# Mutating a minibinder against an RNA-binding S4 domain-containing protein

The target is an RNA-binding S4 domain-containing protein from the FCB group of bacteria.

Target sequence, possibly one domain of the protein: MRIAQYLKLARIIKQRKVAKKACDRGMVSVAGRVVKPSHDVVVGDHILVEWPHRRVEIEVLDTPHGNVSKVRSKGLYHILQDVKLTDDALEFESLELT

Starting binder sequence: PNPLPNLIQGYIRWYQIAGPQDGPEYKREAIKLLKRAEKLLKRSKLKKKKRKAIKKRIKELRKQIEQLQ

Predicted complex (target, then binder):
């Protein structure tokens, strides 16, 4: 199963076309390496997805054929890391450029 | 923690890939953070040179957001 399809199936990214573009822009990594949307996902892969306020890292538990329910989609992976910055954390504000 | 200008830029990039149909929340977040950055700059005690550089970056980000559909 290709990673863009998997990310949609797992409901980590809602649309497959958005997942493909996120891969092309370097926002999706497997085992610390940025991957193309054609990357094949296997059980045990560690997938990292990076948003500006959130990084989510998962371990792949299952890659079923066909669509799954929202409840079942939570069983497709195990969350290794889910770091989200709140608005309160941003009040300790750095305006400085990198 | 990521500086606000980098976070705003990140949300602009996510909106550009998702579009208005699939990612309207990314534009809303970029606008929210831009307003916060402008407010913080107004209240800041930064040195004159640094304040001017940040103001220029925020103005650039505002223009990018205004050009989003």

All structures and outcomes here come from computation, not measurement.

## Helix 3 and helix 1

The first variant, p.Ala53Lys in binder helix 3, leaves predicted affinity about the same. The binder cannot be placed reliably on the target with either residue, so the starting sequence remains the working design.

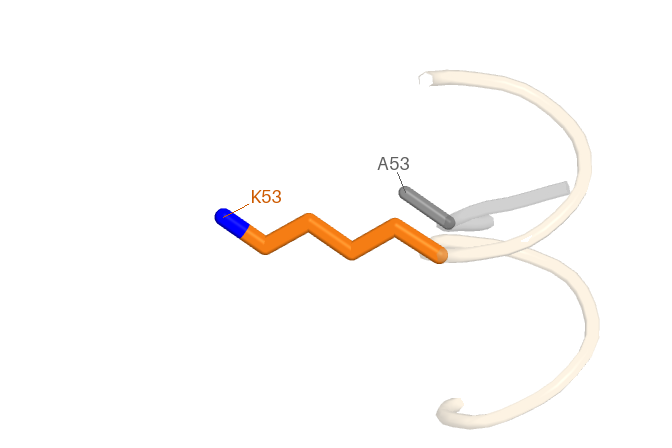
The p.Ala53Lys site, with no target residue near enough to draw; close-ups show old side chains in gray, new ones in orange and target residues in blue. Throughout, dashed lines are the polar contacts of just the one model drawn; a bond that most other predictions lack is treated as absent in the text.

With p.Gln16Glu and p.Ala18Leu in helix 1, the modelled interaction gets stronger. A defined binding mode appears, in which binder Glu16 forms a salt bridge with target Arg25 and binder Leu18 rests against target Val18. Charge pairing, added hydrophobic contact or both could be responsible. Both mutations enter the working design.

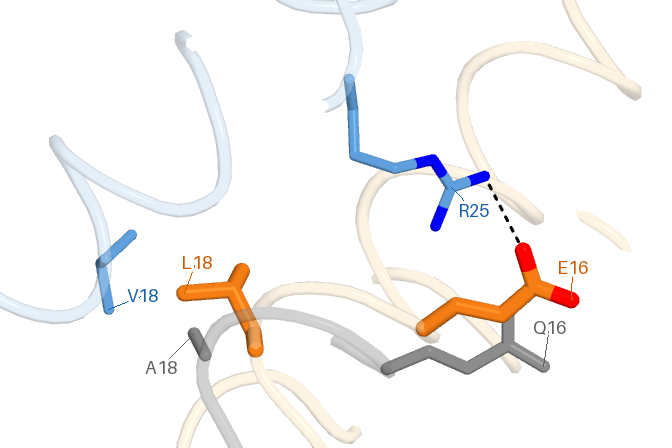
Mutations p.Gln16Glu and p.Ala18Leu with target Val18 and Arg25.

## Helices 1 and 2 and their connecting loop

Combining p.Gly10Arg in helix 1 with p.Lys32Arg in helix 2 makes predicted affinity fall. Binder Gly10 only grazes target Pro52, and binder Lys32 has no consistent partner. With the arginines, the binder's placement becomes uncertain, leaving no contacts to explain the loss. The pair is set aside.

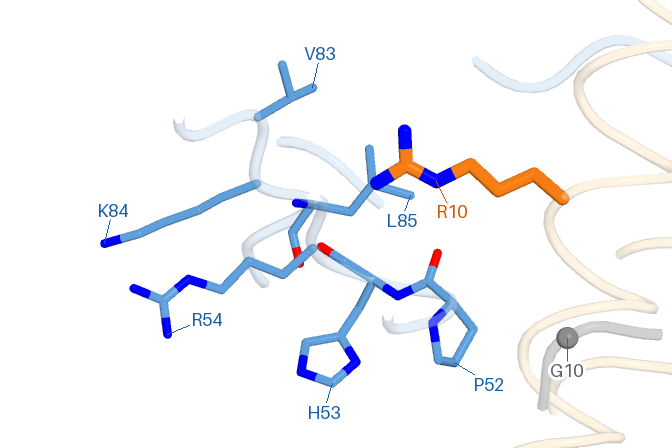
Mutation p.Gly10Arg, overlaid on the working design's pose, near target Pro52, His53 and Leu85.

The modelled interface deteriorates with p.Glu16Lys and p.Asp22Asn, and neither is kept. Beforehand, binder Glu16 pairs with target Arg25, while Asp22 in the binder's loop hydrogen-bonds to target Gln15. Afterwards, no dependable arrangement emerges. Lysine plausibly repels the arginine, although the loop mutation may also contribute.

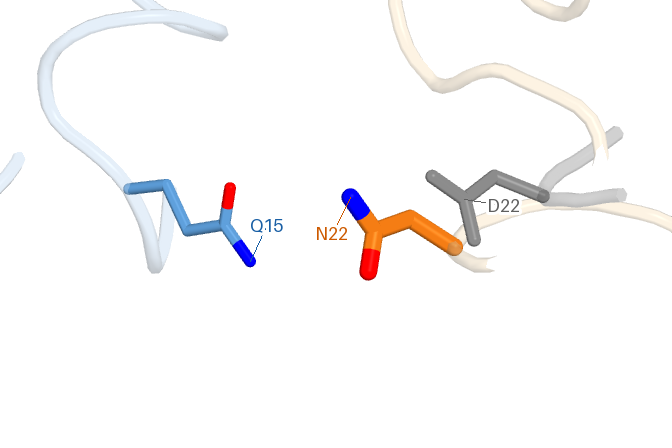
Mutation p.Asp22Asn beside target Gln15.

For p.Pro3Ala with p.Trp14Tyr, both in helix 1, predicted affinity falls steeply. In the working design, Pro3 touches target Thr98. Binder Trp14 lies against target Ala22, Met27, Glu50, Trp51 and Pro52, and hydrogen-bonds to the Glu50 backbone. The variant has no clear binding mode and is dropped. Tyrosine may be too small to cover this largely nonpolar patch, but its effect is not isolated.

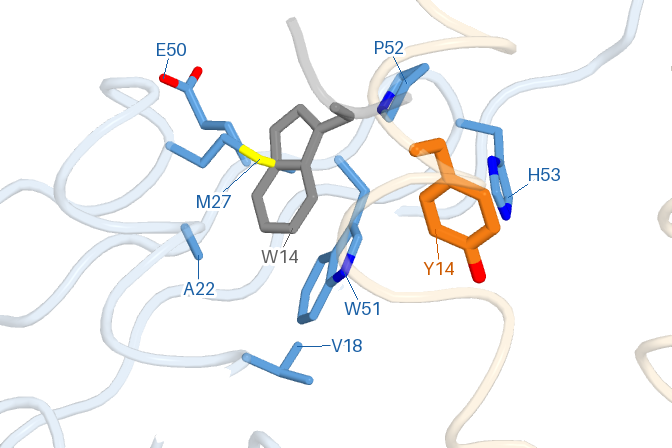
Mutation p.Trp14Tyr among target Ala22, Met27, Glu50, Trp51 and Pro52.

The loop mutation p.Gln21Glu weakens the modelled interaction and is discarded. Binder Gln21 makes no lasting target contact, and the glutamate variant cannot be positioned reliably, so the contacts offer no explanation.

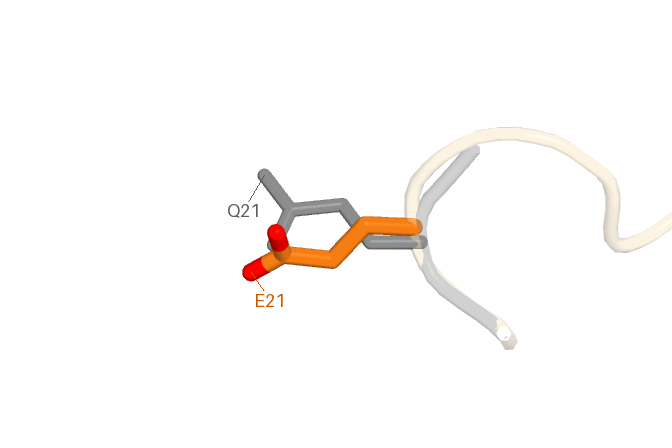
Mutation p.Gln21Glu, overlaid on the working design's pose, with no target residue close enough to show.

Pairing p.Pro3Arg with p.Trp14Phe makes the modelled interaction much weaker. The defined arrangement, with binder Pro3 on target Thr98 and binder Trp14 on the patch around target Trp51, gives way to an uncertain one. Phenylalanine is smaller than tryptophan and its ring has no hydrogen-bond donor. Both replacements thus suggest that the indole matters, though position 3 changes each time too. The working design stands.

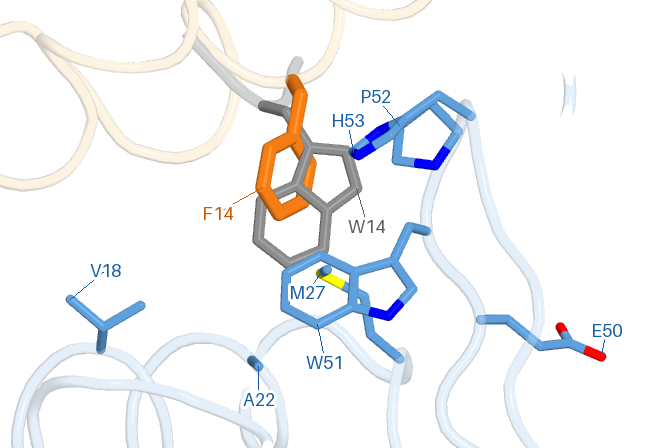
Mutation p.Trp14Phe with target Ala22, Met27, Glu50, Trp51 and Pro52.

With p.Arg36Lys in helix 2, predicted affinity drops sharply, so arginine stays. Binder Arg36 has no persistent target partner at this stage, yet the lysine variant lacks a trustworthy placement. The contacts do not say why, but preserving charge is evidently no guarantee of preserving the prediction.

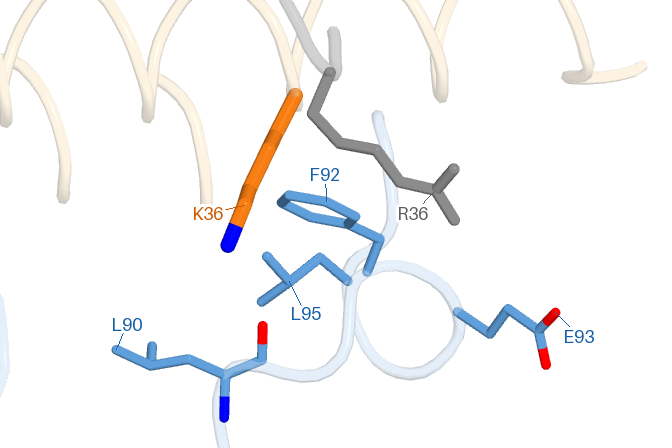
Mutation p.Arg36Lys, overlaid on the working design's pose, near target Leu90, Phe92, Glu93 and Leu95.

The next variant combines p.Pro5Leu, p.Gly10Arg and p.Lys32Arg, and the modelled interface improves greatly. Binder Pro5, in helix 1, touches target Leu97, whereas Leu5 has no regular partner. The binder shifts, giving up contacts from its Pro3 and Ile54 to target Thr98 and a backbone hydrogen bond from its Leu4 to target Glu96.

In exchange, binder Arg10 lies against target Met27 and Pro52 and hydrogen-bonds to the backbone of target Trp51 and Pro52. Binder Arg32 forms a salt bridge with target Asp87, and binder Leu7 and Tyr11 engage target His53. The same arginines lower predicted affinity without p.Pro5Leu, so that mutation makes the difference in their presence. Perhaps removing proline lets the helix settle where they can reach partners. All three mutations join the working design.

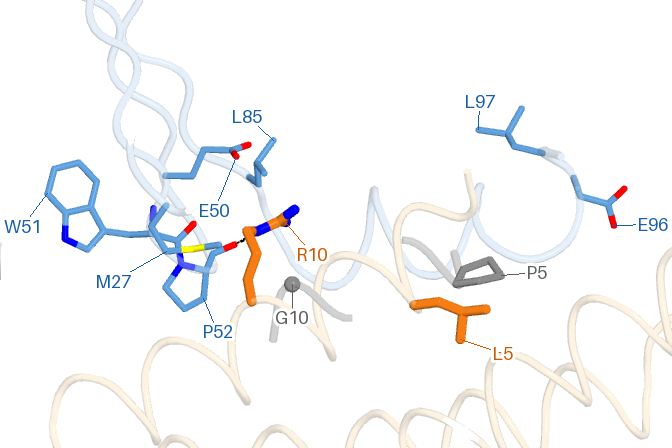
Mutations p.Gly10Arg and p.Pro5Leu with target Met27, Trp51, Pro52, Glu96 and Leu97.

## Around target Pro52 and Met27

Introducing p.Tyr26Phe in helix 2 makes the modelled interface deteriorate badly, and tyrosine is retained. Either ring touches target Pro52, but binder Arg10 and Arg13 lose contact with target Met27, and binder Trp14 no longer packs against target Glu50. The hydroxyl may therefore help position the neighbouring helix indirectly.

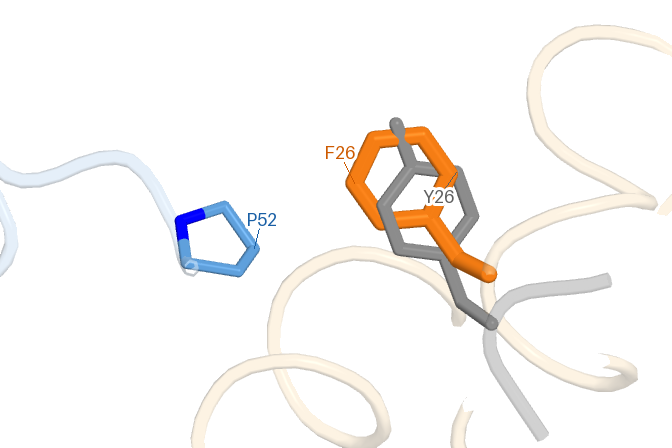
Mutation p.Tyr26Phe beside target Pro52.

With p.Arg13Ile in helix 1, predicted affinity rises. Both side chains lie against target Arg25 and Met27, but isoleucine probably suits the nonpolar methionine while removing a like charge from beside the arginine. Packing is lost between binder Arg10 and target Met27, and between binder Glu16 and target Arg25, though the latter salt bridge survives. Ile13 is carried forward.

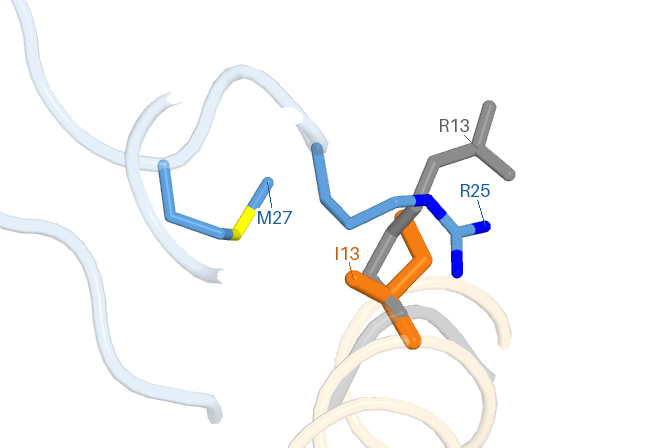
Mutation p.Arg13Ile with target Arg25 and Met27.

## Facing the target's C-terminal segment

Predicted affinity is essentially unchanged by p.Asn2His, which is not adopted. In the binder's opening loop, Asn2 brushes target Ser94 and Leu95, while His2 brushes target Glu93 and Glu96. Binder Leu7 and Arg36 lose packing against target Leu90 and Glu91, respectively, and binder Arg32 loses its bridge to target Asp87. Why these losses cost so little is unclear.

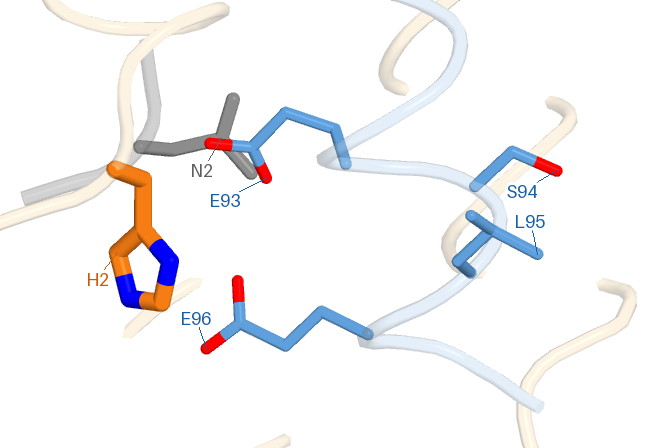
Mutation p.Asn2His near target Glu93, Ser94, Leu95 and Glu96.

Together, p.Pro3Asn and p.Leu7Tyr in helix 1 weaken the modelled interaction. Binder Pro3 now rests on target Glu93, which asparagine hardly reaches. Binder Leu7 spans target Pro52, His53 and Leu90, whereas tyrosine meets target Leu85 and Leu90. Binder Arg10 gains a salt bridge to target Glu50 but loses its hydrogen bond to the target's Pro52 backbone. A looser fit around that proline may outweigh the new charge pair. Neither mutation is kept.

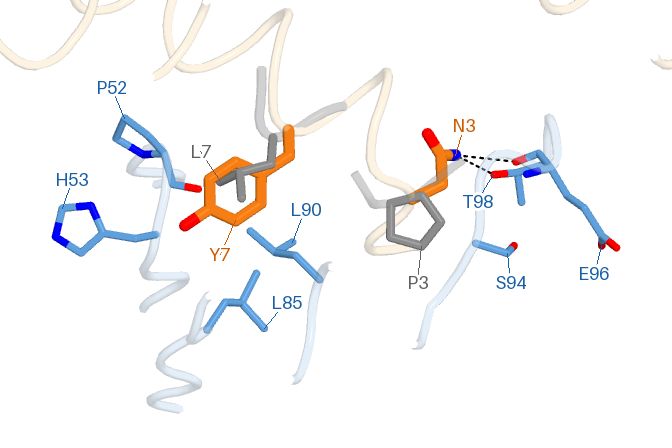
Mutations p.Leu7Tyr and p.Pro3Asn with target Pro52, His53, Leu85 and Leu90.

A large fall in predicted affinity follows p.Pro3Arg, p.Ile13Glu and p.Leu40Gln. Leu40 in binder helix 2 touches target Glu91, and glutamine adds hydrogen bonds to that residue and to the backbone of target Leu90 and Phe92. However, binder position 3 leaves target Glu93 to skim Ala89 and Leu90, and binder Glu13 keeps target Met27 but loses Arg25.

The whole binder moves. Its Leu4 gains target Leu90 and Phe92, its Ile17 trades target Ala22 for Met27, its Arg32 loses target Asp87, and its Arg36 stops packing against target Glu91. The rearrangement seems to cost more than the new hydrogen bonds return, with no single mutation identifiable as the cause. The working design is unchanged.

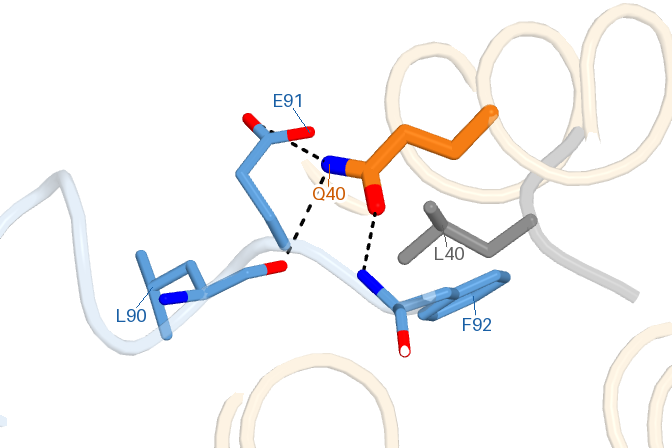
Mutation p.Leu40Gln with target Leu90, Glu91 and Phe92.

On its own, p.Leu7Phe makes the modelled interaction weaker, so leucine stays. Both residues touch target Pro52, His53 and Leu90, leaving the loss unexplained by contacts. Taken with the tyrosine variant, it suggests that an aromatic ring fits here less well.

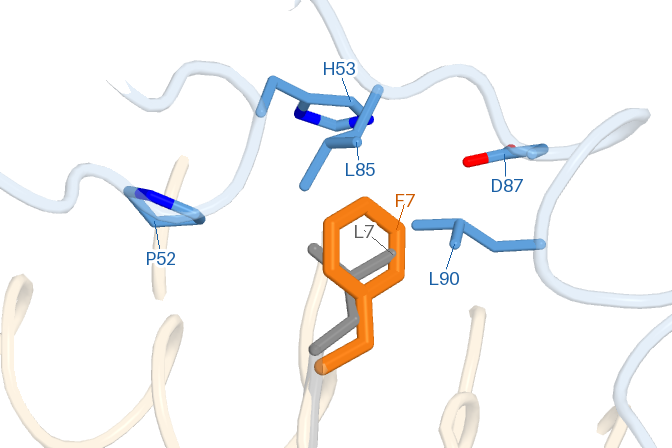
Mutation p.Leu7Phe among target Pro52, His53 and Leu90.

With p.Pro1Leu, p.Asn2Gln and p.Pro3Lys, the modelled interface deteriorates greatly, and all are rejected. Binder position 1 gains a faint contact with target Ser94, position 2 loses its light contacts, and Lys3 stays against target Glu93 while adding a salt bridge. These changes hardly explain the result. Proline may help start helix 1, an inference consistent with every variant that replaces binder Pro3.

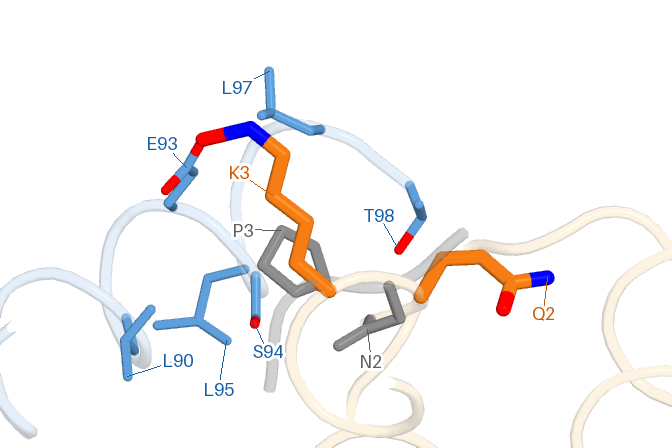
Mutations p.Pro3Lys and p.Asn2Gln near target Glu93, Ser94 and Leu95.

## The whole interface

The best design carries p.Pro5Leu, p.Gly10Arg, p.Arg13Ile, p.Gln16Glu, p.Ala18Leu and p.Lys32Arg, and its modelled interaction is far stronger than the starting binder's.

Final sequence: PNPLLNLIQRYIIWYEILGPQDGPEYKREAIRLLKRAEKLLKRSKLKKKKRKAIKKRIKELRKQIEQLQ

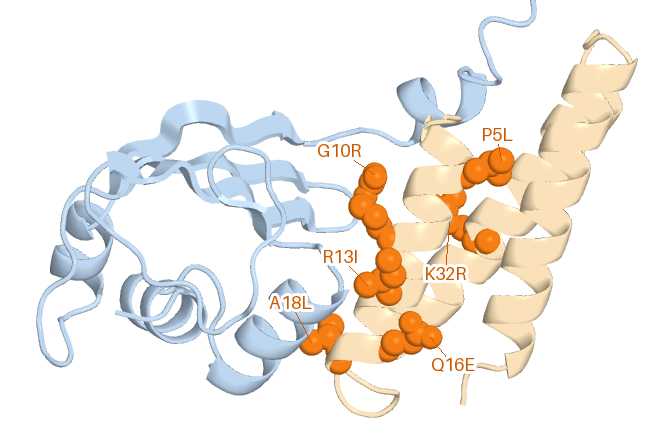
The final complex, with the target pale blue, the binder pale orange and side chains that differ from the start as orange spheres.

The predictions favor a largely hydrophobic face on binder helix 1. Its Trp14 covers target Ala22, Met27, Trp51 and Pro52 and hydrogen-bonds to the target's Glu50 backbone. Aliphatic residues flank it: Leu7 by target Pro52, His53 and Leu90, Ile13 by target Arg25 and Met27, and Ile17 and Leu18 by target Val18. Binder Arg10 and Tyr11 supply hydrogen bonds to the target's Pro52 backbone and His53, while binder Tyr26 also rests on Pro52.

They also favor complementary charges: binder Glu16 opposite target Arg25, binder Arg32 opposite target Asp87, and binder Arg36 opposite target Asp87 and Glu91. Binder Leu40, Leu46 and Ile54 add packing against target Glu91, Leu97 and Leu95, respectively. The binder's Arg10 and Arg32 pair is favored only alongside Leu5.

In the binder, single mutations argue against phenylalanine at 7 or 26, glutamate at 21 and lysine at 36. Combined mutations argue, less directly, against replacing Pro3, shrinking Trp14, putting a charge back at 13 or reversing the charge at 16.